The target is a GatB/YqeY domain-containing protein from the unclassified Parcubacteria group.

Target sequence: MSLKQKIQEDLNSALKARENLKRVVLSSLLSAIHNKEIEKRTIQKLQEAAELTDEEIIKVIQTEIKKRKQAIELYEKGNRPELAKKEKEEMDILLKYILI

Starting binder sequence: DEDKEEFKKEIIQDIVDTIDQIIFIYRLMKKNAKDEEKEKIYLEALDRLFDRLIVLINELKQV

The predicted pose of the binder on its target:
Amino acid sequence: MSLKQKIQEDLNSALKARENLKRVVLSSLLSAIHNKEIEKRTIQKLQEAAELTDEEIIKVIQTEIKKRKQAIELYEKGNRPELAKKEKEEMDILLKYILI
Amino acid sequence: DEDKEEFKKEIIQDIVDTIDQIIFIYRLMKKNAKDEEKEKIYLEALDRLFDRLIVLINELKQV
Repeated sequence: MSLKQKIQEDLNSALKARENLKRVVLSSLLSAIHNKEIEKRTIQKLQEAAELTDEEIIKVIQTEIKKRKQAIELYEKGNRPELAKKEKEEMDILLKYILI
Repeated sequence: DEDKEEFKKEIIQDIVDTIDQIIFIYRLMKKNAKDEEKEKIYLEALDRLFDRLIVLINELKQV
């Protein structure tokens, strides 16, 4: 239905299926979305929860992808390719929400 | 129960891995201390990792 609901349903499924990396990525994404909703409420001076639109959530996801791209470069230059690989896997999980 | 204990171990391992990443980025930041552009990138990476650590700790408390 909404993108936020889709992410929440996918987190619930990852919990049941014991998909650990997906759980961590999606729970962190929902935390980032929540932080942006709090910021939006404060900036717009709303007394109620200010849910993000799907378009705003896509922007959060794009920011999270950018952070992982930067981390990949740091880990590769620091000779930690195993950490860079983990960041690539996390980025791939996030990309599925903004492709197609 | 065994499922809960295994889940706790997974979360603890995620916490340990996150701390290892924090230490690595911190050491890179100290090694490159005079580069102001890289300093912003390092601080943003640390912010993300600390936020992840908070999420993981809260998950552990709920198990």

All structures and binding effects described here were predicted by computation, and none was measured in a laboratory.

The first step made the binder substitutions Glu10→Asp + Ile25→Val + Arg52→Lys. On the target, Glu10 had paired with Arg18, Ile25 had packed against Leu74 and Tyr75, and Arg52 had reached Val24 and Glu90. Benchmarked against the parent (the best design so far), the variant ranked lower for predicted binding. The salt bridges survived, but the shorter Val25 no longer reached the target's Leu74, a plausible cost.

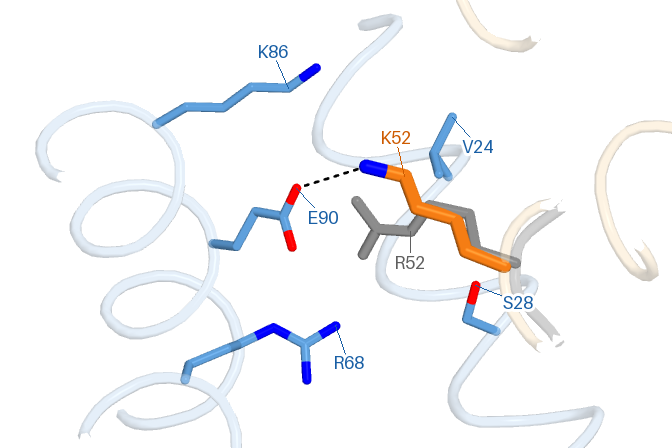
Arg52→Lys near the target's Val24, Arg68, Lys86 and Glu90, with the old side chain gray, the new one orange and target residues blue. These views use one predicted model apiece and draw its polar contacts as dashes; only those that persist from model to model count as bonds in the text.

Step 2 tried Phe24→Tyr + Arg48→Trp. Phe24, in the binder's first helix, had rested on the target's Tyr75, Gly78 and Arg80; Arg48, in the second, had lain against Lys67 and Arg68 and paired with Glu87. The variant was predicted to be a far worse binder than the parent, and could not be placed reliably on the target. Tryptophan may have been too bulky, though no contacts were available to show it.

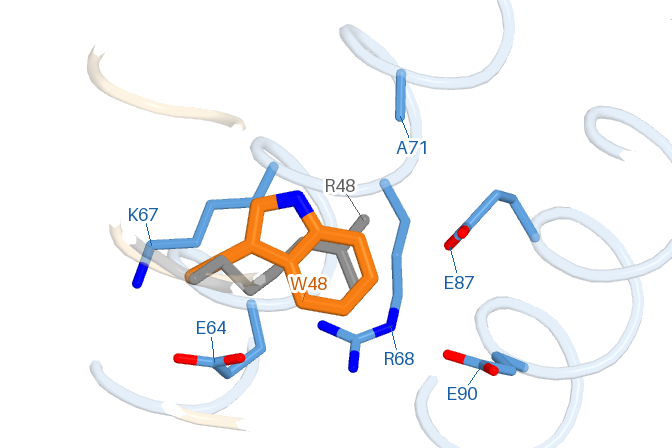
Arg48→Trp with the target's Lys67, Arg68, Glu87 and Glu90.

In step 3, Glu6→Arg + Phe24→Glu replaced a residue that grazed the target's Arg18 and the ring that covered its Tyr75. The target was expected to be bound less well than by the parent. Arg6 brought like charge near Arg18, while Glu24 paired with the target's Arg80 but left Tyr75 and Gly78. A salt bridge was probably poor compensation for aromatic packing.

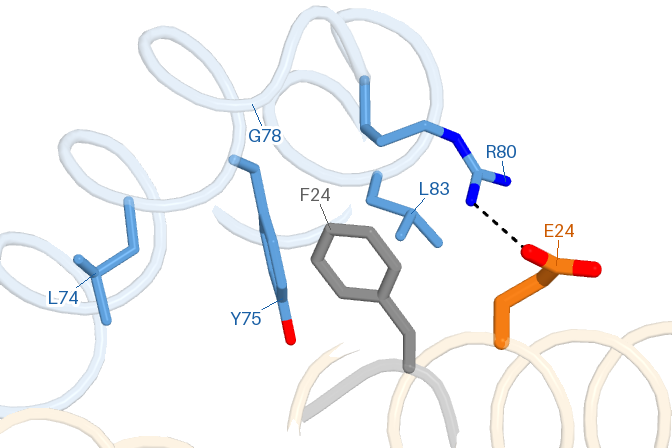
Phe24→Glu with the target's Tyr75, Gly78 and Arg80.

Step 4 combined Phe7→Met + Ile54→Glu + Val55→Asn + Glu59→Gln. Phe7 had touched the target's Leu15 and Arg23, Val55 its Ser27, and Glu59 both Arg23 and Ser27; Ile54 had no steady partner. The variant ranked below the parent in predicted binding. Met7 and Asn55 made only glancing contact, and Gln59 held the target's Arg23 by a hydrogen bond alone, suggesting losses in both packing and charge pairing.

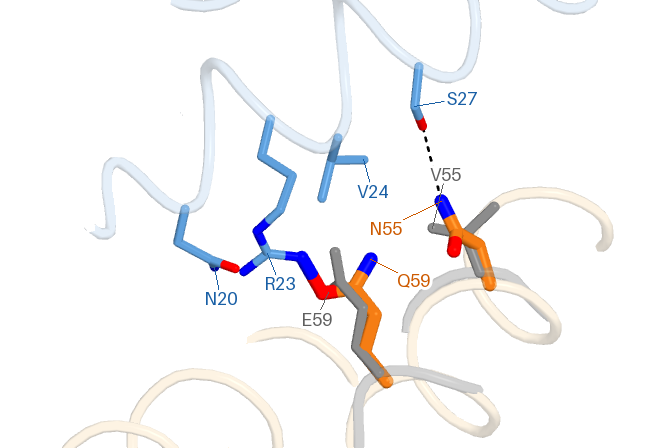
Glu59→Gln and Val55→Asn near the target's Arg23 and Ser27, with the old binder laid onto the new pose.

Step 5 introduced Glu6→Arg + Glu10→Asp + Asp20→Ala + Glu59→Leu. All the old residues had faced target arginines: Glu6 and Glu10 at Arg18, Asp20 at Arg80, and Glu59 at Arg23. The result was modelled as a far worse binder than the parent, with no dependable binding geometry. Removing so much negative charge opposite a basic surface was a likely cause.

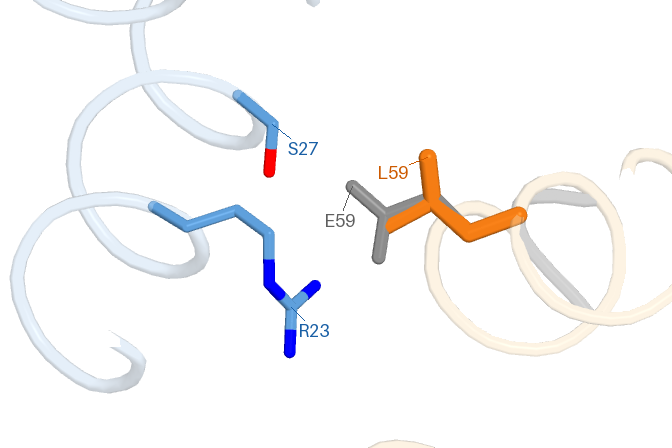
Glu59→Leu beside the target's Arg23 and Ser27, with the variant laid onto the earlier design's pose.

Step 6 made Asp14→Gly + Asp17→Glu + Asp20→Asn + Phe24→Trp. On the target, Asp14 had engaged Asn20 and Arg23, Asp17 had paired with Lys86, Asp20 with Arg80, and Phe24 had covered the Tyr75 patch. Binding was predicted to be weaker than the parent's. Glu17 and Trp24 preserved their predecessors' contacts, whereas the binder's Gly14 and Asn20 held none. Those losses, and glycine's tendency to loosen helices, may have been responsible.

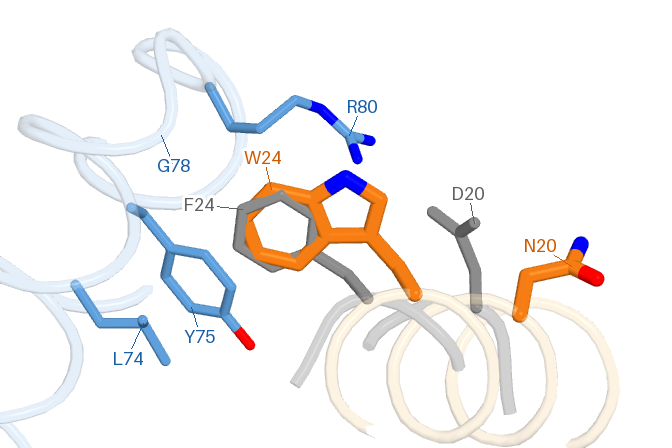
Phe24→Trp and Asp20→Asn with the target's Tyr75, Gly78 and Arg80.

Step 7 tested Arg48→Tyr + Arg52→Lys. Both arginines had paired with target glutamates, Glu87 and Glu90 respectively, but both also stood near the target's positive Arg68. Against the parent, the variant ranked far higher for predicted binding, and it became the new parent. Tyr48 packed on the target's Lys67, Arg68 and Glu87 and hydrogen-bonded to Arg68, Glu87 and Glu90, while Lys52 bridged both glutamates. A neutral ring with a hydroxyl probably suited this mixed-charge site by engaging either sign without repulsion, although the tyrosine was not tested alone.

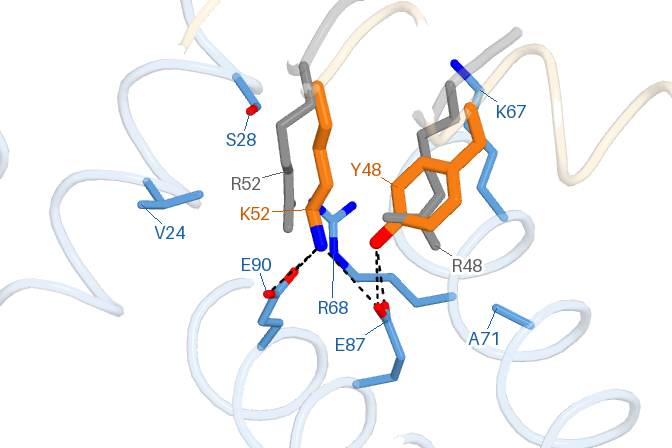
Arg48→Tyr and Arg52→Lys among the target's Lys67, Arg68, Glu87 and Glu90.

Step 8 added Glu10→Arg + Gln21→Glu + Ala45→Val. Glu10 had paired with the target's Arg18, Gln21 had rested on its Tyr75 and Leu83, and Ala45 had only brushed its Leu74. The variant was computed to be a better binder than the parent and replaced it. Arg10 shifted to the target's Asn20, Glu21 added a hydrogen bond to Tyr75 and took over Lys86 from the binder's Asp17, and Val45 settled against the target's Gln70, Ala71 and Leu74. Fuller packing along that helix may have contributed.

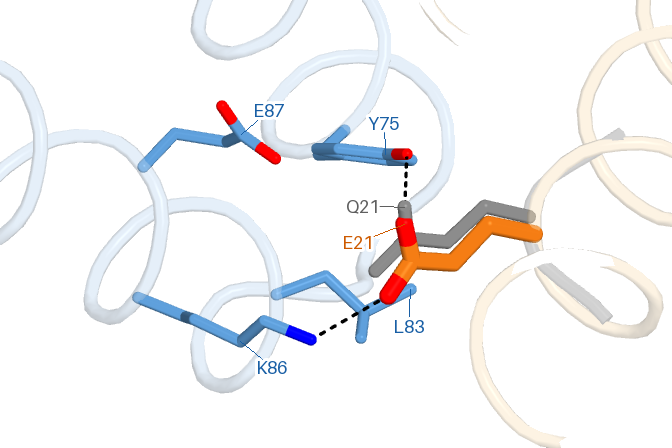
Gln21→Glu with the target's Tyr75, Leu83, Lys86 and Glu87.

In step 9, Phe7→Leu + Arg10→Gly + Val45→Ile altered residues lying, in turn, on the target's Arg18 and Arg23, on Asn20, and on the Leu74 patch. The target was expected to be bound far less well than by the parent. Ile45 kept valine's partners, but Leu7 and Gly10 scarcely reached the target. Losing the aromatic ring and placing glycine in the helix were plausible causes, though crowding by isoleucine could not be excluded.

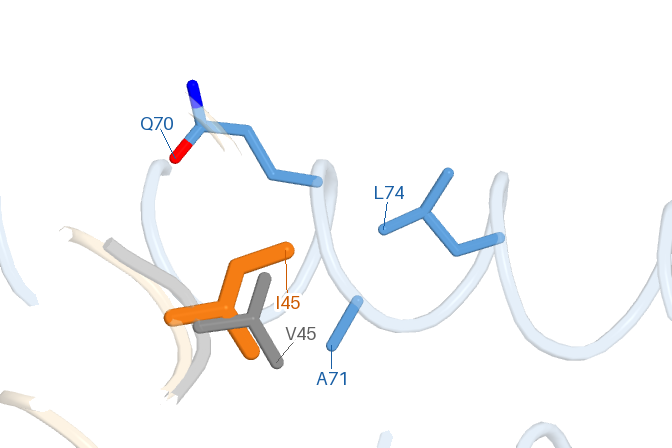
Val45→Ile against the target's Gln70, Ala71 and Leu74.

Step 10 tried Glu44→Asp + Tyr48→Ala + Asp51→Glu. Glu44 had hydrogen-bonded to the target's Gln70, Tyr48 had occupied the site around Arg68 and Glu87, and Asp51 had skimmed Lys67. The variant ranked far below the parent for predicted binding. Asp44 lost its hydrogen bond, and Ala48 retained only the target's Lys67. New bonds from Glu51 to the target's Ser31 and Asn35 apparently could not replace the tyrosine's network.

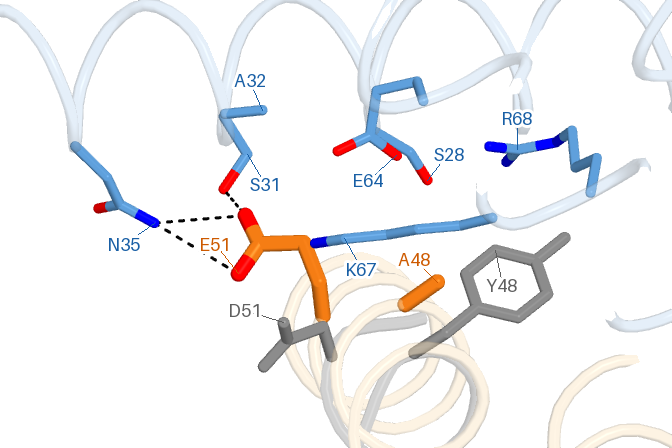
Tyr48→Ala and Asp51→Glu with the target's Ser31, Asn35, Lys67 and Arg68.

Step 11 made Phe24→Val + Val55→Phe + Leu56→Tyr. Phe24 had covered the target's Tyr75, Gly78 and Arg80, Val55 had met its Ser27 and Ser28, and Leu56 had grazed its Arg23 and Val24. This was predicted to be a far worse binder than the parent. The binder's new valine missed Gly78, and although both new rings packed on the target's Val24, the Asp14 salt bridge to Arg23 and the Glu59 hydrogen bond to Ser27 disappeared. The added bulk may have disturbed that end of the interface.

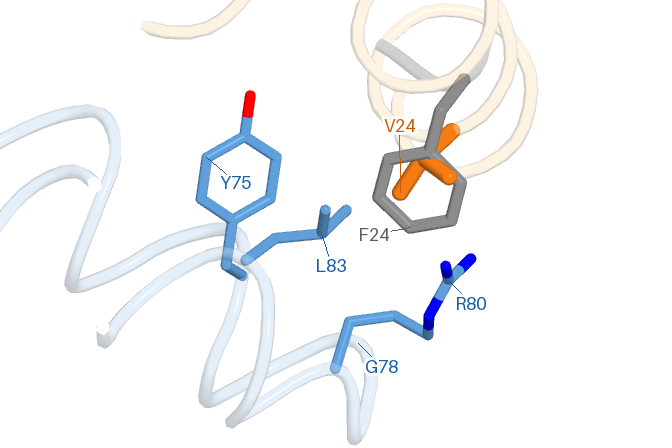
Phe24→Val with the target's Tyr75, Gly78 and Arg80.

In step 12, Arg10→Gln + Val45→Thr changed the residues resting on the target's Asn20 and its Leu74 patch. The target was expected to be bound about as well as by the parent, which was retained. Gln10 still met Asn20, and Thr45 kept Ala71 and Leu74 but not Gln70. Threonine's valine-like shape probably made it an adequate stand-in.

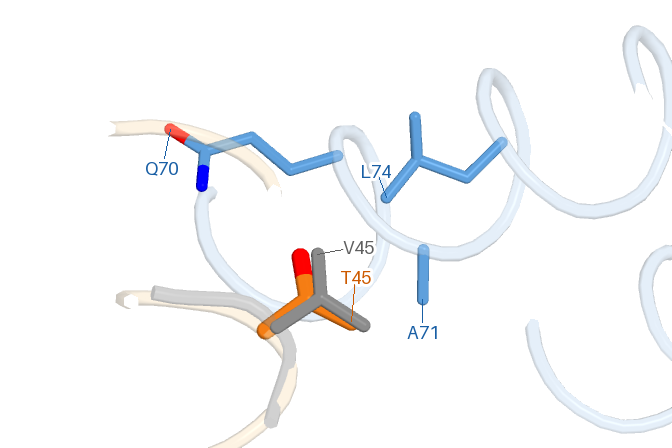
Val45→Thr beside the target's Gln70, Ala71 and Leu74.

Step 13 tested Glu21→Pro + Lys52→Gly. Glu21 had engaged the target's Tyr75, Leu83 and Lys86, and Lys52 its Val24, Glu87 and Glu90. The variant ranked about level with the parent for predicted binding and was not adopted. Pro21 still packed on Tyr75 and Leu83, Gly52 had no steady contact, and the binder's Asp20 regained the target's Arg80. The contacts did not readily explain such tolerance of helix-disfavoring residues, but the lost salt bridges appeared dispensable.

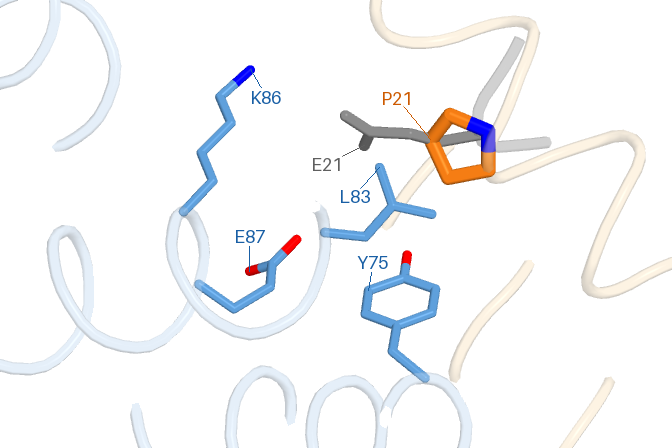
Glu21→Pro with the target's Tyr75, Leu83, Lys86 and Glu87.

Step 14 combined Asp3→Glu + Arg10→Gln + Lys38→Glu + Ile41→Pro. On the target, Asp3 had paired with Arg18, Arg10 had touched Asn20, Lys38 had stood near the like-charged Lys77, and Ile41 had packed on Leu74. The variant was modelled as a better binder and became the parent. Glu3 added packing to its Arg18 salt bridge, Gln10 kept Asn20, Glu38 had no steady partner, and Pro41 only skimmed Leu74. Longer reach at position 3 and less positive charge facing a basic target may have outweighed the lost packing.

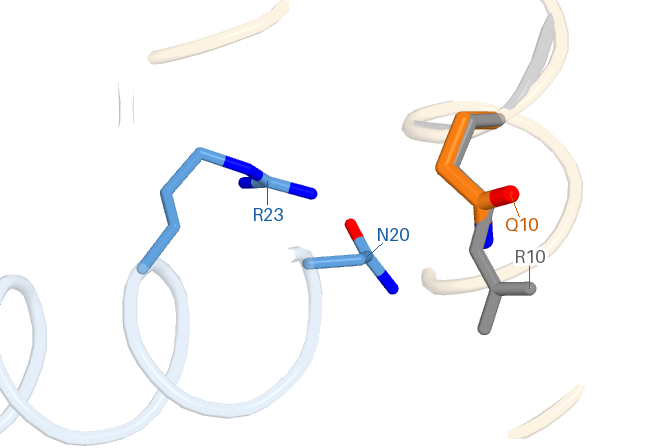
Arg10→Gln near the target's Asn20 and Arg23.

Step 15 introduced Gln10→Ala + Asp14→Asn + Asp20→Gly + Leu56→Phe. Gln10 and Asp14 had contacted the target's Asn20, Asp14 also pairing with Arg23; the binder's Asp20 had been free, and Leu56 marginal. Binding was predicted to be about as good as that of the parent, which stayed. Ala10 made little contact, Asn14 hydrogen-bonded to Arg23, and Phe56 packed on the target's Val24, so small gains and losses may have cancelled.

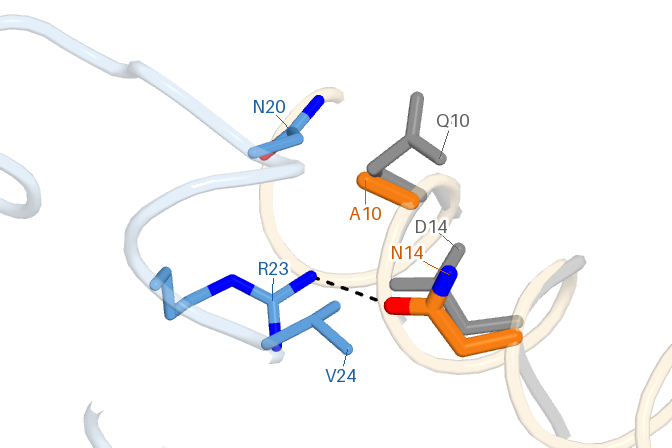
Asp14→Asn and Gln10→Ala with the target's Asn20, Arg23 and Val24.

Step 16 made Glu44→Pro + Val45→Met + Asp51→Pro + Val55→Ile. These second-helix residues had faced, in order, the target's Gln70, its Leu74 patch, Lys67 (lightly), and Ser27 and Ser28. The variant ranked far lower than the parent for predicted binding. Met45 and Ile55 kept the old partners, but neither proline held a contact, and Tyr48 lost its hydrogen bond to the target's Arg68. Prolines on both sides of the tyrosine probably distorted its helix.

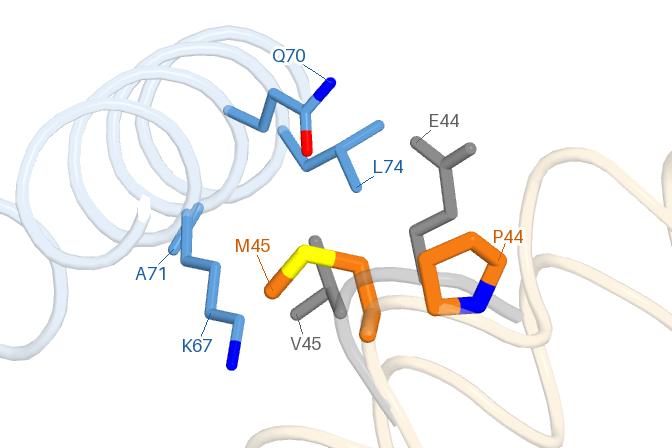
Val45→Met and Glu44→Pro with the target's Gln70, Ala71 and Leu74.

Step 17 tried Gln10→Asn + Glu21→Lys + Phe24→Tyr + Glu44→Met. On the target, Gln10 had touched Asn20, Glu21 had engaged Tyr75, Leu83 and Lys86, Phe24 had covered the Tyr75 patch, and Glu44 had bonded to Gln70. The variant was predicted to be a worse binder than the parent. Asn10 kept its contact, Tyr24 hydrogen-bonded to the Gly78 backbone, and Met44 merely packed on Gln70. Lys21 paired with the target's Glu87 but left Leu83, and the binder's Lys52 lost Glu87, suggesting that the lysines competed.

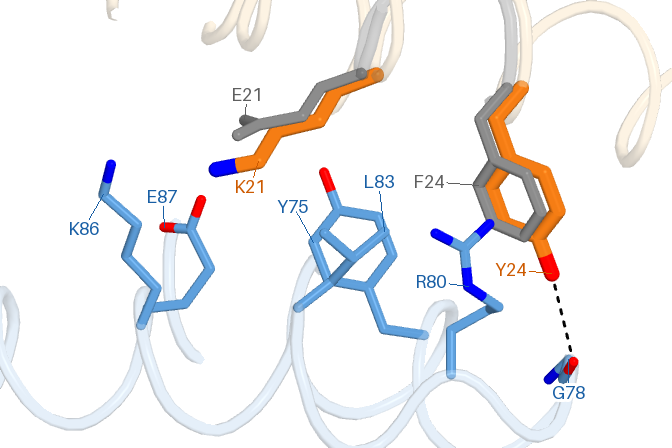
Glu21→Lys and Phe24→Tyr with the target's Tyr75, Gly78, Arg80 and Glu87.

The best design overall was that of step 14, which also carried substitutions from steps 7 and 8. It had a confidently modelled interface and was predicted to bind far better than the starting design.

Final binder sequence: DEEKEEFKKQIIQDIVDTIDEIIFIYRLMKKNAKDEEEEKPYLEVLDYLFDKLIVLINELKQV

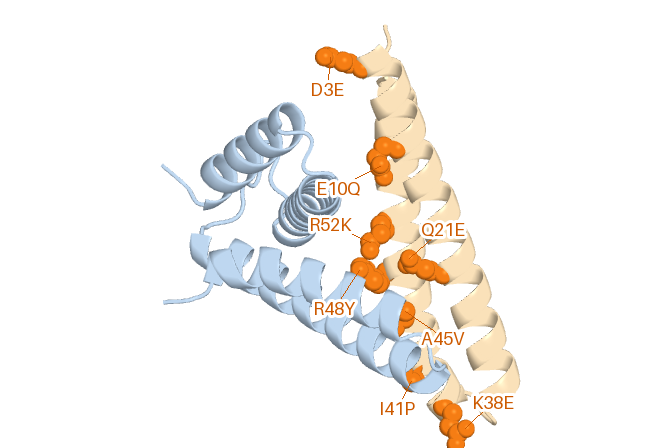
The final complex, with the target pale blue, the binder pale orange and side chains that differ from the start as orange spheres.

Although no substitution was tested alone, the predictions favored a binder with Tyr48 among the target's Lys67, Arg68, Glu87 and Glu90, Phe24 over its Tyr75, Gly78 and Arg80, and Phe7 against its Arg23. They favored compact, branched side chains nearby: Ile25 and valine or threonine at 45 on the target's Leu74, and Val55 on its Ser27 and Ser28. Acidic residues at binder positions 3, 14 and 59 suited the target's Arg18 and Arg23, and Glu44 suited its Gln70, while positions 10, 21 and 52 tolerated more variety. The predictions disfavored combinations that removed the aromatic anchors, stripped acids from opposite the target's arginines, put tryptophan at 48 or rings at both 55 and 56, or flanked Tyr48 with prolines.